The target is a DUF309 domain-containing protein from Staphylococcus.

Target sequence: MHQQLIEFYVQFHQKQHYFLCHDILEDAWKAQASFTKEDPVVALILIATGCYHHRRGNFAGAHRSYKKALNTIRQHDEATYKDLGVKYHQFEVLLIQLIASTERKQCFTPIVIPLTHKMLENILTHYPNYHILTTVTASPYILHHHKLRNRDEVIEARMQALQNKKR

Starting binder sequence: MDLSKLTPEKRALVERSAKTLREMGATEEDLKQFYDFFEDPGFTVEDLERIFKSFAFGLYLLSN

Co-folded model of the target and the binder:
Amino acid sequence: MHQQLIEFYVQFHQKQHYFLCHDILEDAWKAQASFTKEDPVVALILIATGCYHHRRGNFAGAHRSYKKALNTIRQHDEATYKDLGVKYHQFEVLLIQLIASTERKQCFTPIVIPLTHKMLENILTHYPNYHILTTVTASPYILHHHKLRNRDEVIEARMQALQNKKR
Amino acid sequence: MDLSKLTPEKRALVERSAKTLREMGATEEDLKQFYDFFEDPGFTVEDLERIFKSFAFGLYLLSN
Repeated sequence: MHQQLIEFYVQFHQKQHYFLCHDILEDAWKAQASFTKEDPVVALILIATGCYHHRRGNFAGAHRSYKKALNTIRQHDEATYKDLGVKYHQFEVLLIQLIASTERKQCFTPIVIPLTHKMLENILTHYPNYHILTTVTASPYILHHHKLRNRDEVIEARMQALQNKKR
Repeated sequence: MDLSKLTPEKRALVERSAKTLREMGATEEDLKQFYDFFEDPGFTVEDLERIFKSFAFGLYLLSN
């Protein structure tokens, strides 16, 4: 799961590809010999799902996902989330803030999952030009379609284009 | 949503998928988000099946 976590954080922070983020960790979660909806990694799947709904204006769907993520992390300890590369207490504060944001129907802004220094080092080893994208990017899929290398990137570009047209 | 603009295969998929998502607890707002993808002719049937599975999995994780 370590490599899938690295890819998840890159897609989440640098690309804001929340649909792909969800799929990466769903596949990794199902590959385990034993897996449940209460597993600690499910909180990461749920924050990505929440961001997906939130960005599209489904505040109720985002709220449900963020609230379930908060309940999931509260069933586990700080050491468990450190092993996933997450600073537990800052992650809890983030989820509380996201729940409040969706209750107030506040527009989505990009979020940063609080990573351990070790996870950040691991990401930079595999992706030396990793950076956090702090703005919502217009979806230019028609302008850049020949640069998309796989179907996942095409799907993400079209989802972003559809969202921007409906704003 | 105007179903008459969909190919028969996409129409069958959206009807089948919406029924399943409702049975899993999808709200009407959730379904509106799902329907929007069918309005973009650039999504293939295979893309839309993948999107359906992702929505269904999200609902599964929310269930008891």

All structures here, and every gain, loss or lack of change in binding, are computed rather than measured.

## Design 1: positions 29 and 43

Problem: What happens with E29G in the binder's helix 2 and F43E in the following loop?

Solution: Predicted affinity falls, so the starting design stays. G29 hardly reaches target N58, which E29 lay against. F43 rested on target I155 and R158, whereas E43 lies against K147. Lost nonpolar packing may outweigh the hydrogen bonds gained elsewhere.

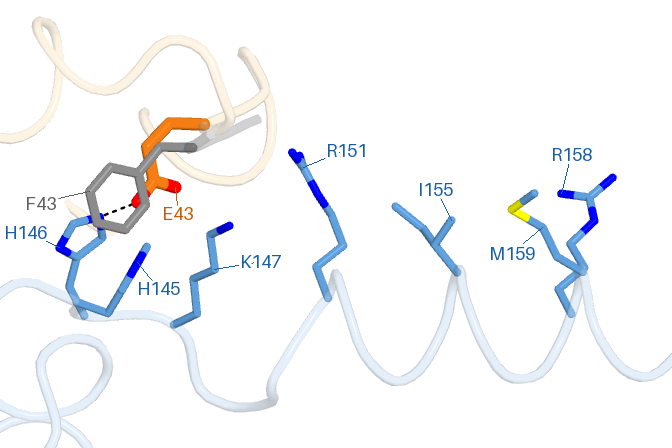
F43E near target K147, I155 and R158, with the old side chain gray, the new one orange and target residues blue. Only one of the repeated predictions is pictured each time, with dashes for its possible hydrogen bonds; the text goes by what most predictions agree on, which may be fewer bonds.

## Design 2: positions 30, 36, 42 and 50

Problem: How does the binder fare with D30Q, D36Y, G42D and R50A?

Solution: It ranks far worse and is dropped. No reliable bound structure emerges, plausibly because so many salt bridges are removed: D30 paired with target R64, D36 with R56 and K166, and R50 with D23 and D152.

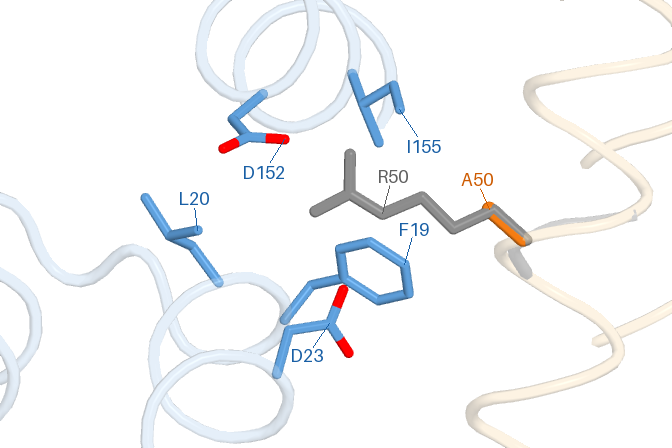
R50A, laid onto the earlier pose, near target D23, D152 and I155.

## Design 3: positions 29 and 50

Problem: What do E29R and, in helix 3, R50I do to the starting design?

Solution: The modelled interaction gets much weaker, and both are discarded. The binder's placement is uncertain. Isoleucine cannot replace R50's pairing with target D23 and D152, though the charge reversal beside target N58 could also contribute.

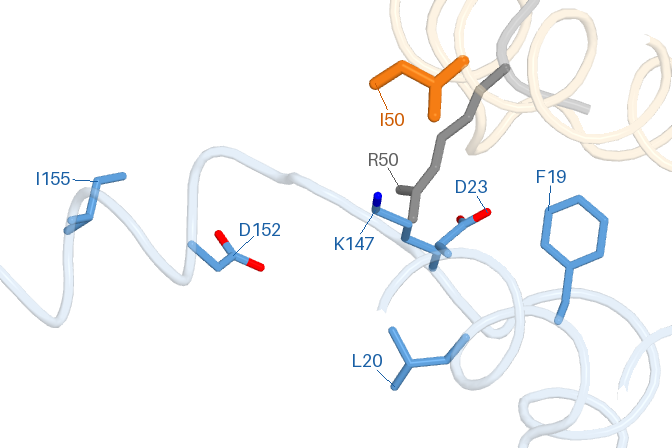
R50I near target D23, D152 and I155.

## Design 4: positions 33 and 40

Problem: What follows from Q33A in helix 2 and D40N in the loop?

Solution: Predicted affinity rises, making this the best design so far. Q33 hydrogen-bonded to target R56, while the smaller A33 sits against Y52 and R56. N40 gives up D40's salt bridge to target R158. The binder shifts, bringing its F37 and F55 onto target F19 and letting its S54 hydrogen-bond to D23. Alanine may make room for this fit, although neither mutation is tested alone.

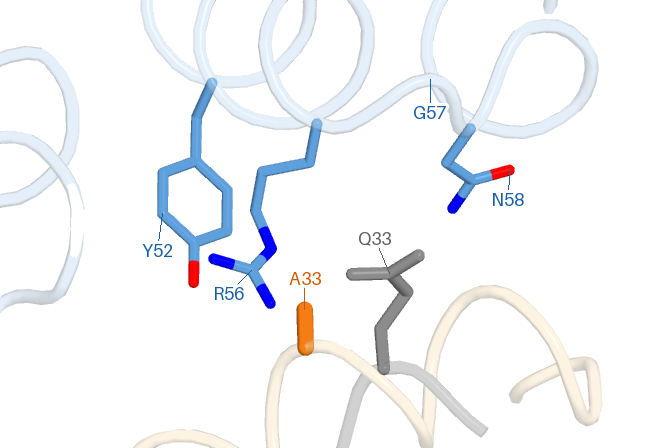
Q33A near target Y52, R56 and N58.

## Design 5: positions 32, 37, 47 and 61

Problem: How does design 4 respond to K32E, F37Y, D47S and L61A?

Solution: The result ranks far worse and is set aside, with no dependable model of the complex. Alanine would leave space where L61 met target V42, I45 and L46. Tyrosine adds a hydroxyl to a ring packed against target F19 and H145, and serine cannot keep D47's salt bridge to R149. Any of these might matter.

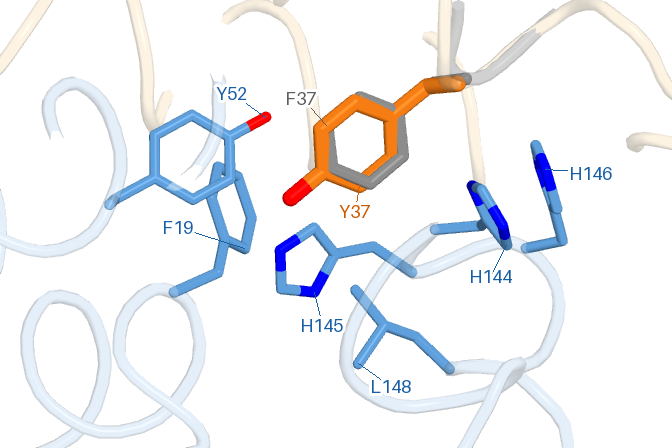
F37Y, laid onto the earlier pose, near target F19, Y52 and H145.

## Design 6: positions 47 and 51

Problem: What is the effect of D47H and I51F, both in helix 3?

Solution: Predicted affinity falls sharply, so design 4 remains. H47 loses the pairing with target R149. F51 touches target F19 as isoleucine did, but binder F37 no longer does, suggesting that the added ring crowds it out.

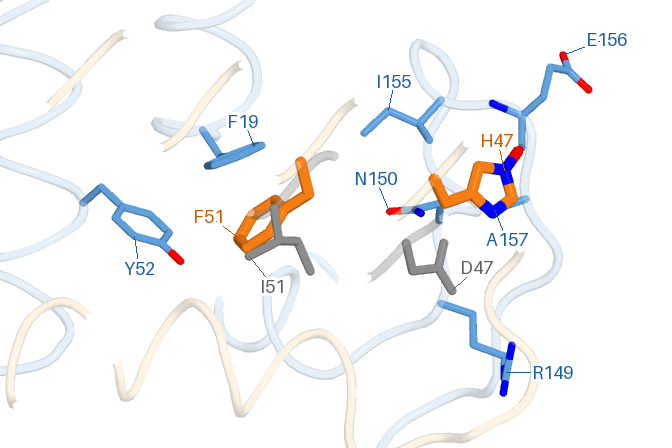
D47H and I51F near target F19, Y52 and R149.

## Design 7: positions 29, 40, 47 and 58

Problem: What do E29Q, N40D, D47E and G58Q do together?

Solution: The modelled interaction gets stronger, and all four are carried forward. Where G58 only grazed target H22, Q58 lies against H22 and T49 and hydrogen-bonds to H53, apparently filling a vacant polar spot. Q29 adds a hydrogen bond to the backbone of target G57, and the restored D40 touches H146. E47 loses the salt bridge to target R149, so that pair seems dispensable. The credit cannot be divided among the mutations.

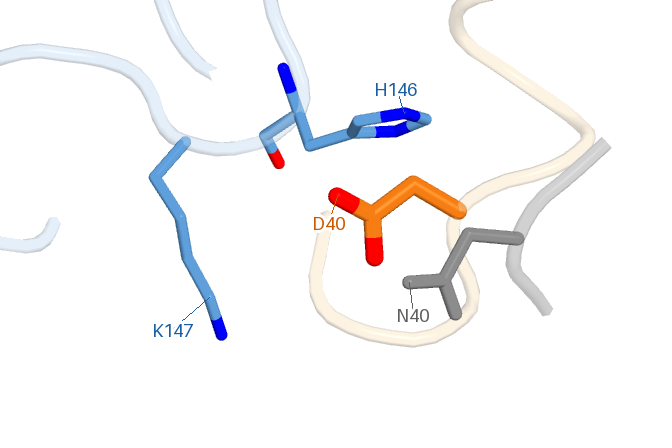
N40D near target H146 and K147.

## Design 8: positions 61 and 62

Problem: How does design 7 fare with L61K and L62E at the end of helix 3?

Solution: It ranks far worse, and the leucines stay. The binder cannot be placed with confidence. L61 covered target V42, I45 and L46, a greasy patch where burying a charge is probably costly. L62 lay along target R64 and K68, whose positive charges seem not to rescue this pair.

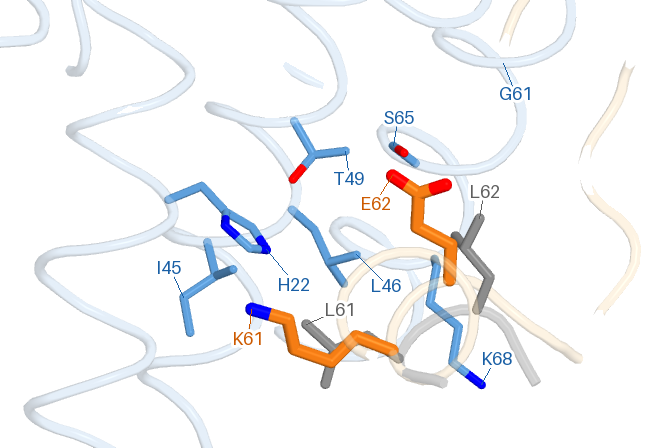
L61K and L62E, laid onto the earlier pose, near target I45, L46 and K68.

## Design 9: positions 29, 47, 54 and 61

Problem: What comes of Q29E, E47T, S54D and L61Y?

Solution: Predicted affinity falls steeply, leaving design 7 in place. The bound arrangement is unresolved. S54 hydrogen-bonded to target D23, which would likely repel an aspartate, and tyrosine may fit poorly in L61's nonpolar site.

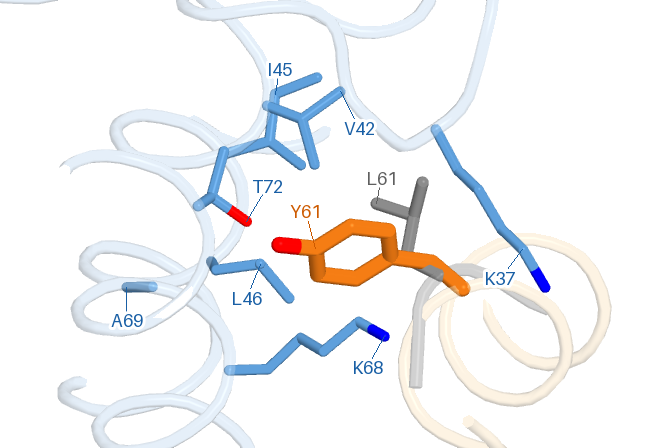
L61Y, laid onto the earlier pose, near target V42, I45 and L46.

## Design 10: positions 57 and 58

Problem: What happens when helix 3 takes F57G and Q58L?

Solution: The modelled interaction gets much weaker, and neither is kept. F57 spanned target H22, E26, W29 and I45, while glycine merely brushes H22 and E26 and may loosen the helix. L58 still meets target H22 and T49 but cannot hydrogen-bond to H53.

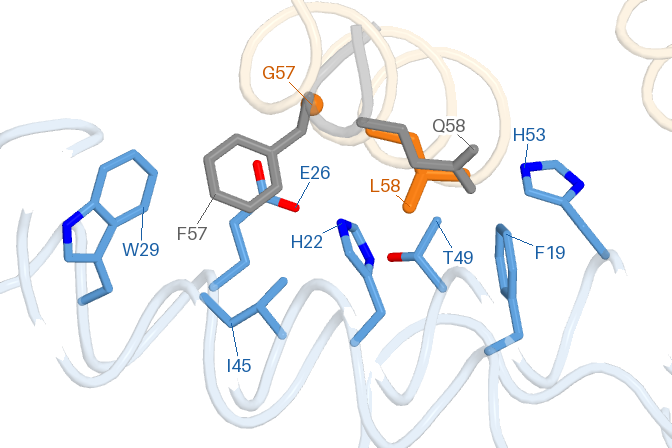
F57G and Q58L near target H22, W29, T49 and H53.

## Design 11: positions 29, 37, 47 and 63

Problem: Where does the binder rank with Q29L, F37Y, E47Y and S63N?

Solution: It ranks far worse, so design 7 stands. No trustworthy pose is found. Q29 had hydrogen-bonded to target G57, and S63 to target K37. F37Y recurs from design 5, raising suspicion about a hydroxyl near target F19 without isolating its effect.

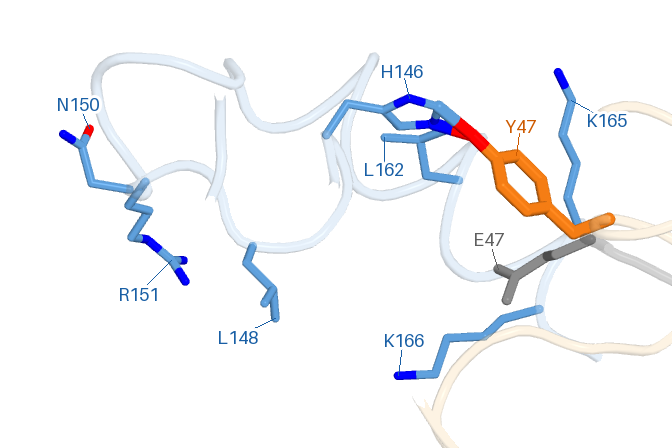
E47Y near target H146, L148 and R151.

## Design 12: positions 39 and 57

Problem: What do E39D in helix 2 and F57M in helix 3 change?

Solution: Predicted affinity rises, and this becomes the best design so far. Position 39 has no stable target contact before or after. M57 keeps target E26 and W29 but releases H22 and I45, while binder L61 trades target L46 for W29. Flexible methionine may let both side chains settle around the tryptophan, though E39D could help indirectly.

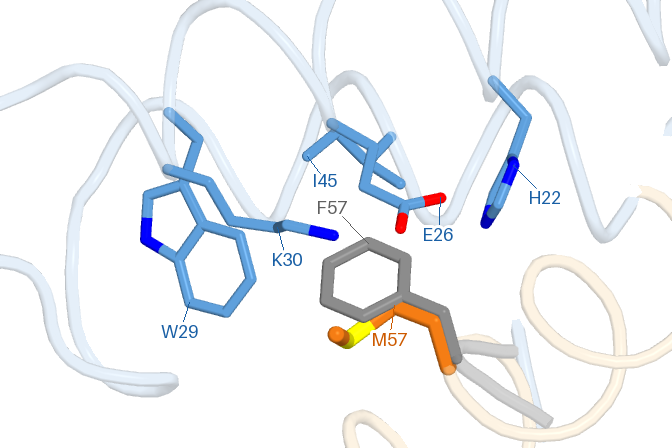
F57M near target H22, E26, W29 and I45.

## Design 13: positions 29, 42, 57 and 63

Problem: How does design 12 respond to Q29E, G42E, M57F and S63K?

Solution: The modelled interaction gets much weaker, and the mutations are dropped. F57 regains target H22 and I45, but K63 keeps only a backbone hydrogen bond to target K37, losing serine's side-chain bond there and its backbone bond to K68. Lysine may also be repelled by these lysines. E29 still touches target N58, and position 42 remains without lasting contact.

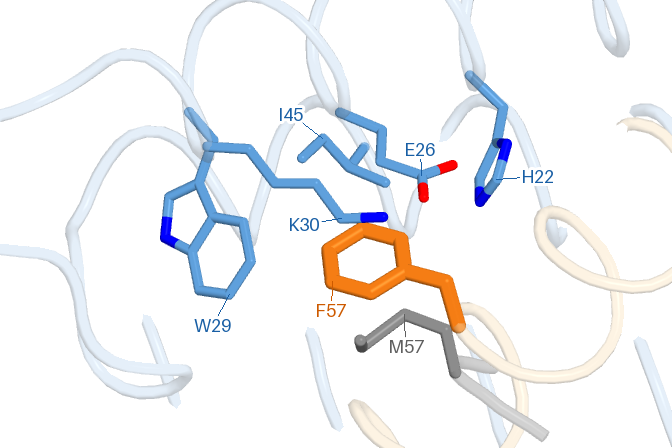
M57F near target H22, E26, W29 and I45.

## Design 14: positions 33, 37, 55 and 64

Problem: What results from A33L, F37Q, F55Q and N64D?

Solution: The design ranks far worse and is not kept. Both glutamines lose the phenylalanines' packing on target F19, L33 leaves Y52, and D64 loses a backbone hydrogen bond to K37. Binder S54 also lets go of target D23. Dismantling the aromatic cluster is a likely contributor.

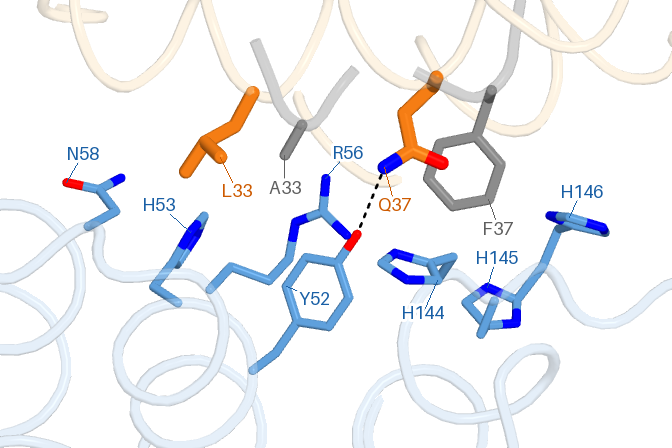
F37Q and A33L near target Y52, R56 and H145.

## Design 15: positions 30 and 60

Problem: What about D30W in helix 2 with Y60L in helix 3?

Solution: Predicted affinity falls a long way, so design 12 stays. The complex cannot be modelled reliably. Bulky, neutral tryptophan is unlikely to replace D30's hydrogen bond to target N58 and salt bridge to R64. Leucine also removes the ring that rested on target K37.

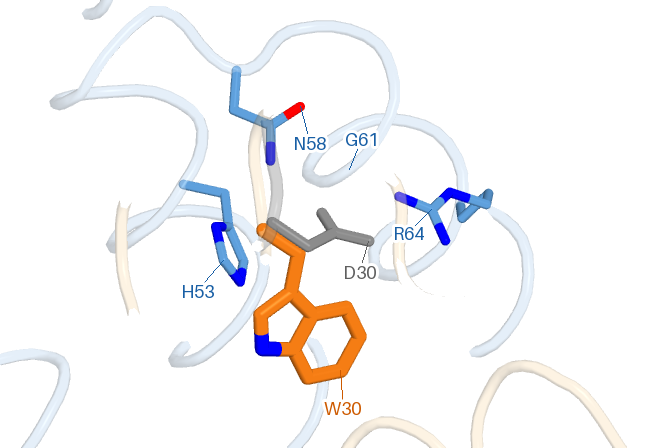
D30W, laid onto the earlier pose, near target N58 and R64.

## Design 16: positions 47 and 60

Problem: How do E47Q and Y60W affect the binder?

Solution: It ranks worse, and both are discarded. Position 47 stays at the fringe. W60 keeps tyrosine's packing on target K37 and adds a backbone hydrogen bond there and contact with W29, but binder L61 loses target I45. The larger ring may displace its neighbour.

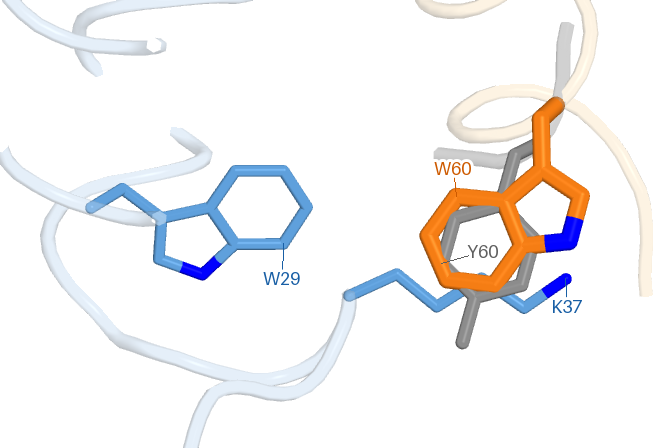
Y60W near target W29 and K37.

## Design 17: positions 27 and 32

Problem: What follows from T27D, just before helix 2, and K32G within it?

Solution: The modelled interaction gets weaker, so design 12 remains. D27 turns a glancing contact with target R64 into a salt bridge, and G32, like lysine, only skims R56. The contacts do not explain the decline, though glycine may destabilize the helix.

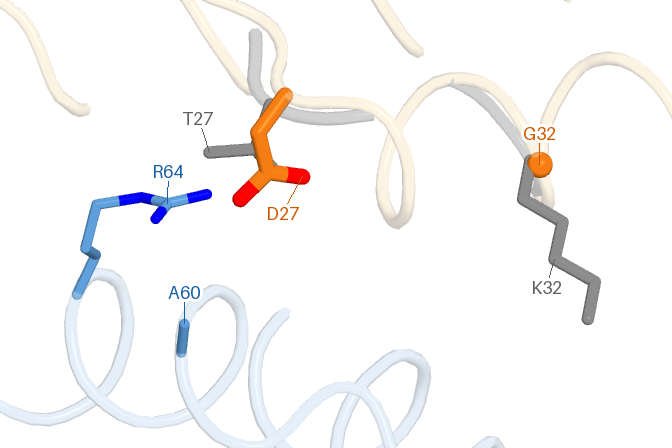
T27D and K32G near target A60 and R64.

## Design 18: positions 29, 43, 47 and 57

Problem: What is the outcome of Q29G, F43Y, E47D and M57F?

Solution: Predicted affinity falls, and none is kept. Y43 adds hydrogen bonds to the backbone of target H145 and L148, and D47 pairs with R149. However, G29 nearly loses target N58, and as F57 returns to H22, binder L61 leaves W29. Binder L62 and S63 lose target S65 and K68, respectively. These losses may outweigh the new bonds.

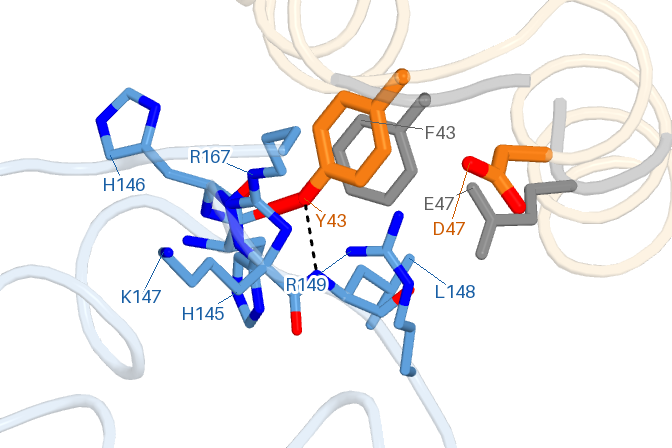
F43Y and E47D near target H145, L148 and R149.

## What the predictions favor

Design 12 is the best overall and ranks far better than the start, with a confidently modelled interface. It carries E29Q, Q33A, E39D, D47E, F57M and G58Q.

Final binder sequence: MDLSKLTPEKRALVERSAKTLREMGATEQDLKAFYDFFDDPGFTVEELERIFKSFAMQLYLLSN

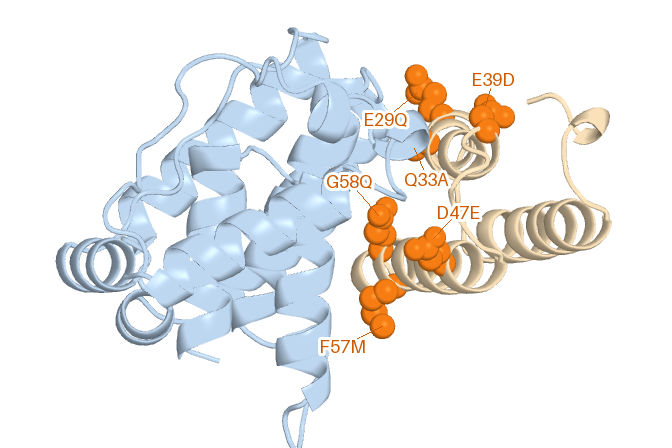
The final complex, with the target pale blue, the binder pale orange and side chains that differ from the start as orange spheres.

Because the mutations come in groups, preferences at single positions are inferences. The predictions favor phenylalanines at binder positions 37 and 55 against target F19, and a small residue at 33 beside target Y52 and R56. They also favor flexible, nonpolar M57 and L61 around target W29, with L61 reaching V42 and I45, and Y60 and L62 lying along target K37 and K68.

The favored polar side chains have specific partners: binder D30 with target N58 and R64, D36 with R56, S54 with D23, Q58 with H53 and S63 with K37.

The predictions argue against charge or a large size change at binder position 61, polar replacements at 37 and 55, an acid facing target D23, and new glycines in the helices. Extra salt bridges or hydrogen bonds at the rim do not by themselves ensure higher predicted affinity.